Client: A glutamate at the end of a helix stands out at this site, on a DUF4279 domain-containing protein from Pseudomonadota. My binder is a nanobody, numbered sequentially.

Target: MTSPPLTTREYAYFHITGPSTHEDVTVLLGVKPSEAWNAGDVNLRTCKPRKLMSWRLRSSLDDTRPLAEHIAQILEGLYPRVDALRRLWVEHDLTLQCVGYYPSSGHGMHFDREQIRKAAMLGLALDLDFYFIDDHAHEI

Starting nanobody: EVQLVESGGGLVQAGGSLRLSCVASGITDGLKIMAWYRQPPGNERDWVATIGRTITNYADSVKGRFTVSRDNAKNTLYLQMNSLEPEDTATYYCWDSDRDIWGQGTLVTVSS

Predicted starting complex, target first:
């Protein structure tokens, strides 16, 4: 008896945290976030206040598309706003969050030189959250 | 080990003032983003104010009455509370964003 293979799911988002309100970040960047909240906003799932402002911008791609495409779209959208992003560097954390869910086989990621250059120019940290589900999966 | 210790709470009449302090001990790299929260009796913690390097923000309920400040040389966060109202009665906590740690709190009671 064989289990069907799990499919790879990948996505990315740009994430800002810091002492500002998310409305001020939106005005500064001229870009509406995909998801945002302020310190003190109630998290409807936990019923507890958010500790810090969060401003997030996802790619428009669904999670079946390769991670590299998510990253490329995000960087392309942010690149025209580099001067506005620089105003956030001192007091805010700017991160390109990369998330992957993979079957049992090993998986790597490649950042080409131009992606690295753009991320650095924009002041982005990179955060990789890769989950390899089959390491703990058991066939019946 | 980093610890946050609040002080300065007490009993005060409505319209009065208090100044809270939060001293961070065991700090080697300084403090970045800090905040004040408060927990009214029988309620959840509510956000009061956040301070970065130069940016401050306040909950609407305290804006104009409370001022957050910091002394980086002493690793100390302050909350100046003016025009206190009975609704300000709570245990006040400081929070360090980078380390995600809380102090033990200081009780402020505002009598009418």

What holds them together?

Consultant: The structures and binding outcomes are all computed estimates, with nothing measured. The binder's CDR2 hydrogen-bonds to that glutamate, Glu91, and rests on target Pro19, while CDR3 meets target Lys51 and Leu52.

Client: Binder Gly52, in CDR2, grazes Pro19 and Glu91. Is glycine 52 to phenylalanine likely to make the binder stickier?

Consultant: No, likely far less sticky. No reliable pose emerges, perhaps because a ring cannot fit there.

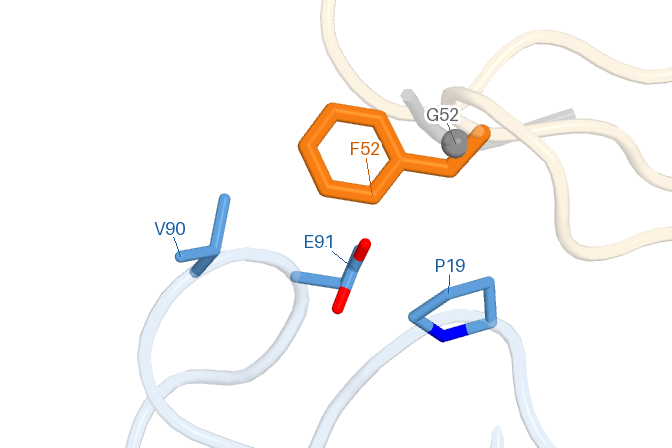
Glycine 52 to phenylalanine near Pro19, Val90 and Glu91, with the old side chain gray, the new orange and target residues blue. These views use one predicted model apiece and draw its polar contacts as dashes; a bond that most other predictions lack is treated as absent in the text.

Client: The next candidate combines arginine 53 to isoleucine, threonine 54 to isoleucine, asparagine 57 to leucine and serine 97 to phenylalanine. Arg53 lies against target Val90 and Glu91, Thr54 hydrogen-bonds to Glu91, Asn57 bonds to Pro19's backbone, and CDR3's Ser97 brushes Leu52. Should I expect binding to stay intact?

Consultant: Expect a large change for the worse, with no dependable model. Losing polar side chains may cost hydrogen bonds, but no single replacement can be blamed.

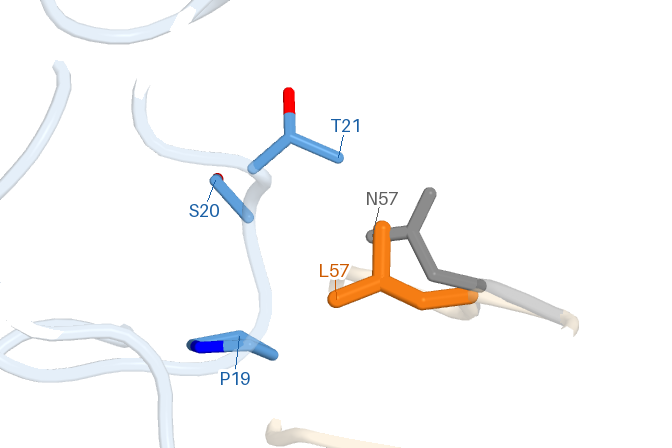
Asparagine 57 to leucine near Pro19, Ser20 and Thr21, overlaid on the earlier pose.

Client: Evaluate threonine 50 to tryptophan, isoleucine 55 to phenylalanine, tryptophan 95 to aspartate and aspartate 100 to glutamine together. Thr50 and Ile55 rest on Pro19, with Ile55 also on Glu91. Trp95 covers Lys51 and Leu52, and Asp100 forms a salt bridge with Lys51.

Consultant: A much worse binder is predicted, with its placement uncertain. Crowding at Pro19 or losing Trp95's broad face could each contribute.

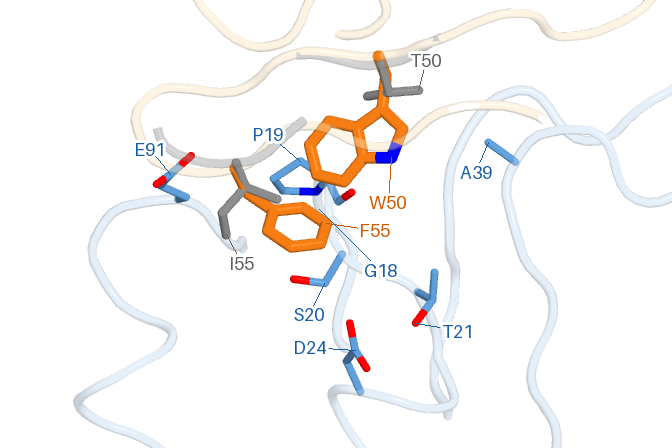
Isoleucine 55 to phenylalanine and threonine 50 to tryptophan around Pro19 and Glu91, overlaid on the earlier pose.

Client: Ile33, in CDR1, sits against target Gly18 and Pro19. Is isoleucine 33 to serine likely to add stickiness alongside arginine 53 to isoleucine, serine 97 to tyrosine and aspartate 100 to asparagine, which alter the contacts with Val90, Glu91, Leu52 and Lys51?

Consultant: No, likely much less sticky. The complex is unresolved, so the contacts cannot identify a cause.

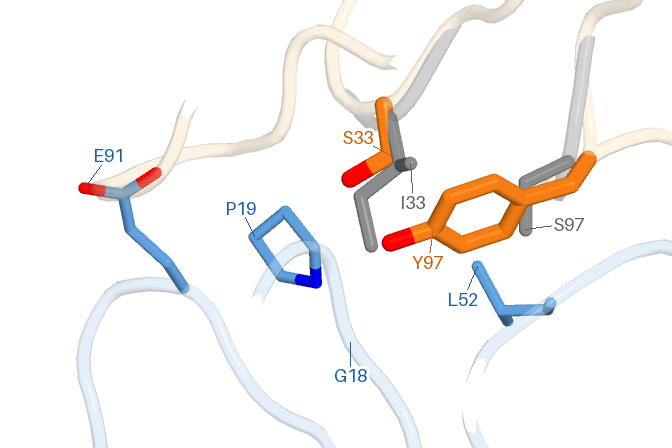
Isoleucine 33 to serine and serine 97 to tyrosine near Gly18, Pro19 and Leu52, overlaid on the earlier pose.

Client: Should I expect serine 97 to lysine, at that light contact with Leu52, to change binding?

Consultant: Yes, for the better, by prediction. Lys97 lies along Leu52 and forms a salt bridge with target Asp93, so its long, positively tipped chain seems to suit both. Framework Tyr37 gains packing on Lys51, while Ile33 leaves Pro19 and Arg53 stops packing on Glu91. This becomes the best design so far.

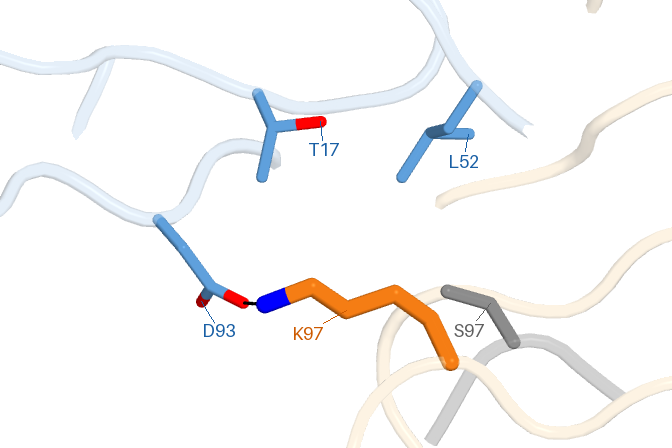
Serine 97 to lysine beside Thr17, Leu52 and Asp93.

Client: On that design, evaluate lysine 97 to tyrosine, replacing the partner of Leu52 and Asp93.

Consultant: A far worse binder in the predictions, with no trustworthy pose. Tyrosine lacks the charge, and its rigid ring may fit less well than serine or flexible lysine.

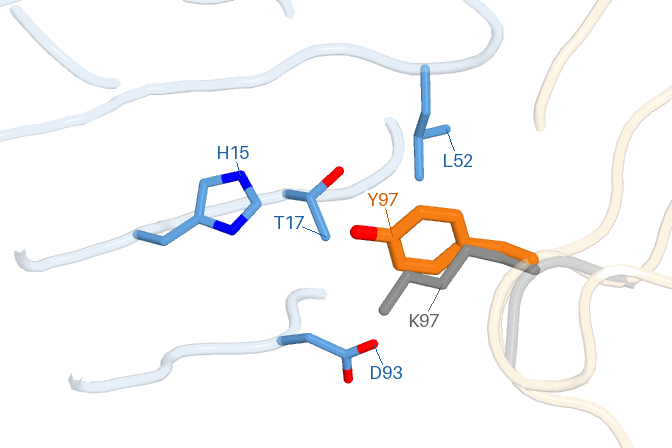
Lysine 97 to tyrosine near Leu52 and Asp93, overlaid on the earlier pose.

Client: Ile33 now touches Gly18 and Leu52. Is isoleucine 33 to serine alone likely to make it stickier?

Consultant: No, likely far less sticky, and no convincing complex forms. Small, polar serine presumably cannot supply isoleucine's nonpolar packing.

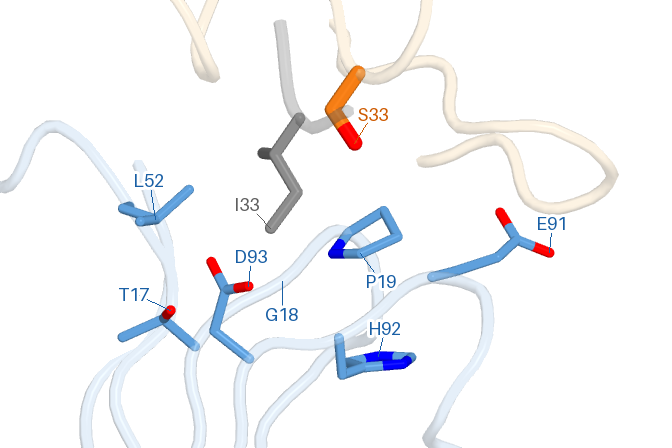
Isoleucine 33 to serine near Gly18, Pro19 and Leu52.

Client: Should I expect glycine 52 to glutamate, just beside Pro19 and Glu91, to leave binding intact?

Consultant: Expect it to worsen sharply. The pose is uncertain, but crowding is plausible again, perhaps with added repulsion from Glu91.

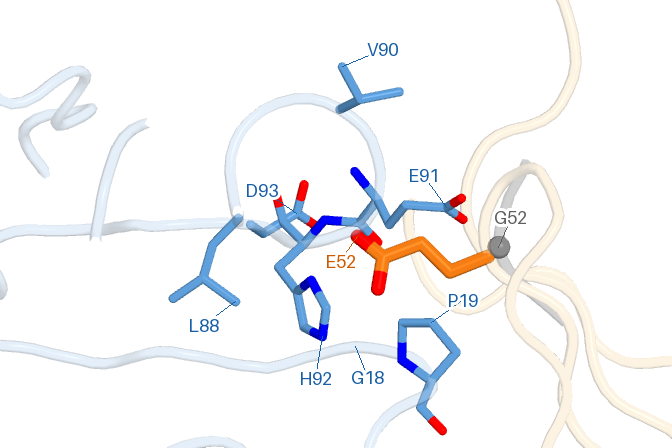
Glycine 52 to glutamate near Pro19 and Glu91, overlaid on the earlier pose.

Client: Evaluate aspartate 100 to glutamate, at the salt bridge with Lys51.

Consultant: About equivalent, as computed. Glu100 makes no lasting contact, and framework Trp102 also comes off Lys51, suggesting that the bridge is dispensable. The best design so far keeps Asp100.

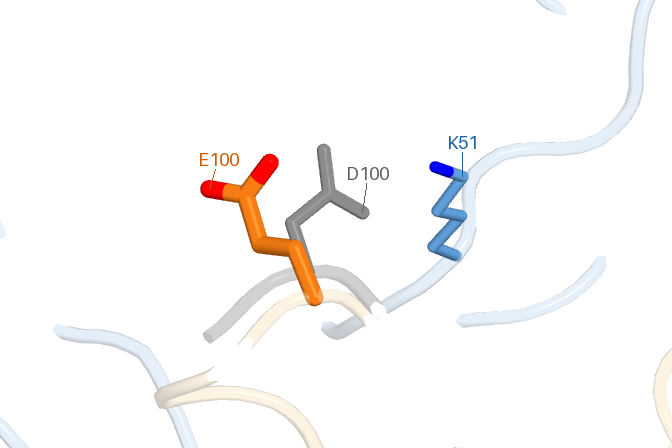
Aspartate 100 to glutamate near Lys51.

Client: Take aspartate 29 to serine, arginine 53 to glutamate, aspartate 98 to arginine and aspartate 100 to asparagine. Asp29, in CDR1, has no stable contact, Arg53 touches Val90 and bonds through its backbone to Glu91, Asp98 sits near target Asp93, and Asp100 pairs with Lys51. Is the candidate likely to be stickier?

Consultant: Yes, likely stickier, and all four carry forward. Glu53 keeps both contacts, Asn100 only skims Lys51, and Ser29 and Arg98 hold nothing steadily. Ile33 gains target His92 and Asp93, while Tyr37 loses its bond to target Arg50's backbone. Removing the repulsion between Asp98 and Asp93 may help, but no replacement is isolated.

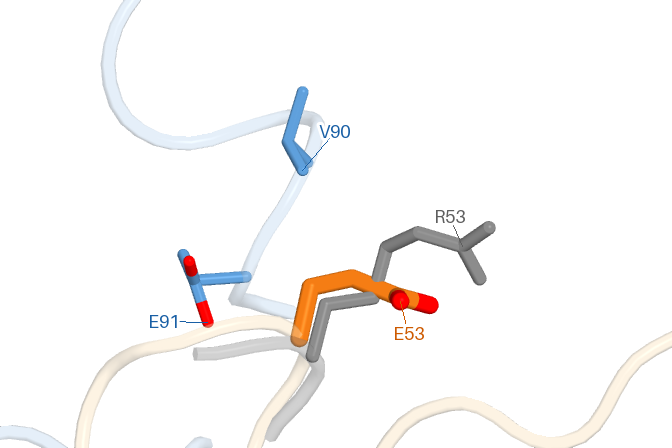
Arginine 53 to glutamate beside Val90 and Glu91.

Client: Gly52 still grazes Pro19 and Glu91. Should I expect glycine 52 to serine to change binding?

Consultant: Expect a large change for the worse. Ser52 packs on Pro19 and hydrogen-bonds to Glu91, and Ile33 and Thr54 gain packing too. However, CDR1's Lys32 loses its contact with Glu91 and its bonds to the backbones of target Trp89 and His92. Even a small side chain seems to disturb the fit.

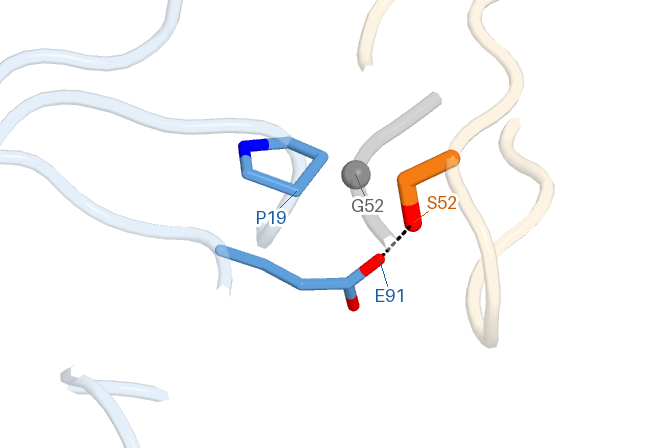
Glycine 52 to serine beside Pro19 and Glu91.

Client: Asn57 now only brushes target Pro19, Ser20 and Thr21. Evaluate asparagine 57 to phenylalanine.

Consultant: A much worse binder is predicted, without a credible pose. That loop may leave little room for a large hydrophobic group.

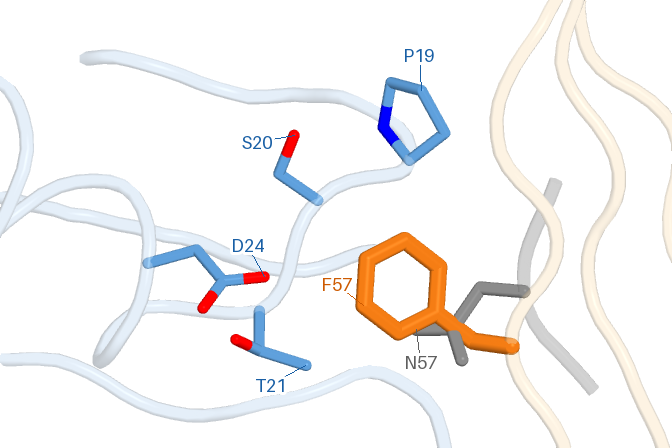
Asparagine 57 to phenylalanine near Pro19, Ser20 and Thr21.

Client: Are glycine 52 to aspartate, threonine 54 to alanine, isoleucine 55 to leucine and asparagine 57 to methionine together likely to add stickiness? These residues line Glu91 and the Pro19 loop.

Consultant: No, likely far less sticky, with the arrangement unresolved. Filling position 52 and removing Thr54's hydroxyl are both suspects.

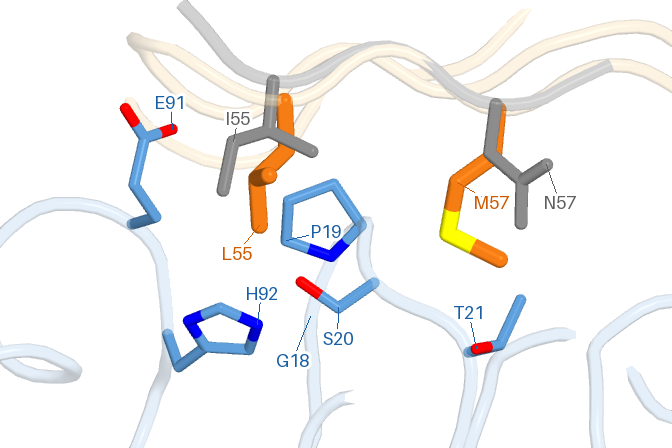
Isoleucine 55 to leucine and asparagine 57 to methionine around Pro19 and Glu91, overlaid on the earlier pose.

Client: Should I expect binding to stay intact with isoleucine 33 to threonine, threonine 50 to serine, glycine 52 to asparagine and lysine 97 to glutamine? Ile33 touches Gly18, Leu52, His92 and Asp93, Thr50 and Gly52 border Pro19, and Lys97 holds Leu52 and Asp93.

Consultant: Expect it to become much worse. No reliable complex appears, and reduced packing, a filled position 52 or the lost charge could each be responsible.

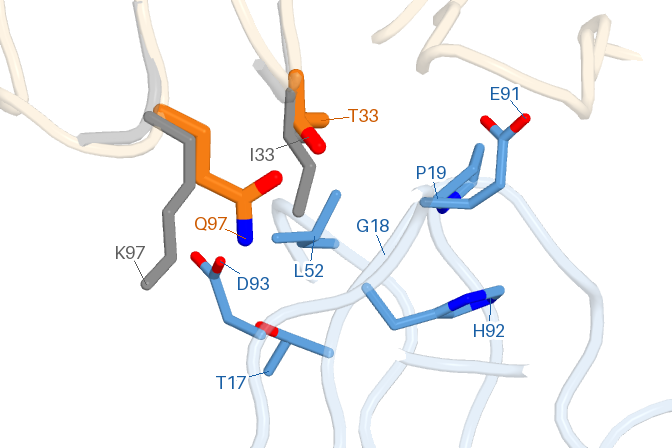
Isoleucine 33 to threonine and lysine 97 to glutamine near Leu52 and Asp93, overlaid on the earlier pose.

Client: Evaluate glutamate 53 to isoleucine. Glu53 rests on Val90 and bonds through its backbone to Glu91.

Consultant: Roughly equivalent, by prediction. Ile53 keeps both contacts and adds packing on Glu91, so the backbone probably matters more than the side chain here. Glu53 stays.

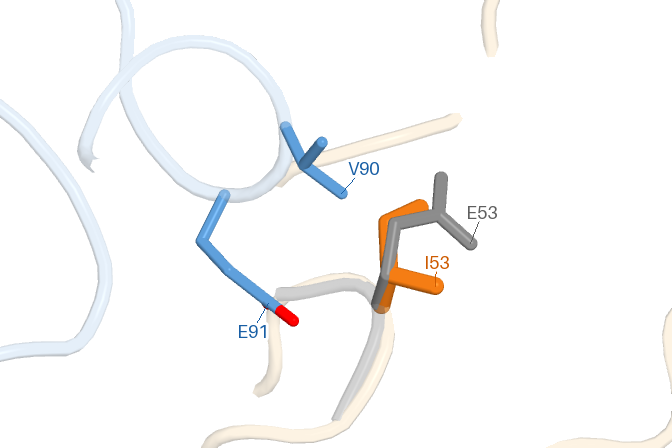
Glutamate 53 to isoleucine beside Val90 and Glu91.

Client: Which design is best overall?

Consultant: The one carrying Ser29, Glu53, Lys97, Arg98 and Asn100. It is predicted to bind far better than the start, with moderate confidence in its interface.

Final nanobody: EVQLVESGGGLVQAGGSLRLSCVASGITSGLKIMAWYRQPPGNERDWVATIGETITNYADSVKGRFTVSRDNAKNTLYLQMNSLEPEDTATYYCWDKRRNIWGQGTLVTVSS

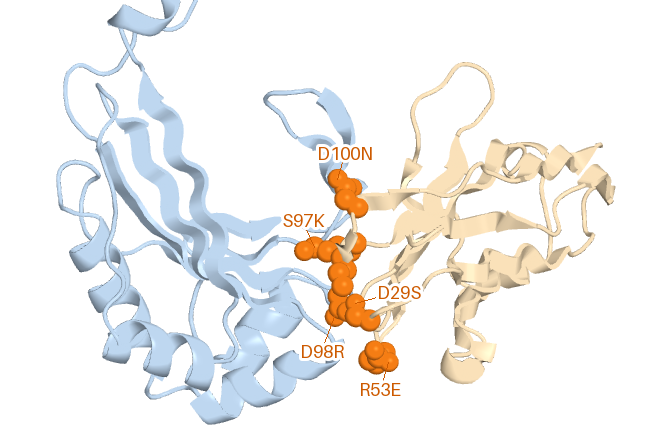
The final complex, with the target pale blue, the binder pale orange and side chains that differ from the start as orange spheres.

Client: What does this target want from a binder?

Consultant: The predictions favor a long, positive side chain at binder position 97 for Leu52 and Asp93, nonpolar isoleucine at 33 and glycine at 52. They also favor designs that keep Lys32 against the target's helix end, Thr54's hydroxyl and the backbone of residues 53 to 55 on Glu91, Thr50 and Ile55 on Pro19, and Tyr37 and Trp95 on Lys51, though none of those is tested alone. Positions 53 and 100 tolerate some variety. The things to avoid are a side chain at 52, an aromatic ring at 57 or 97, serine at 33 and possibly a negative charge near Asp93.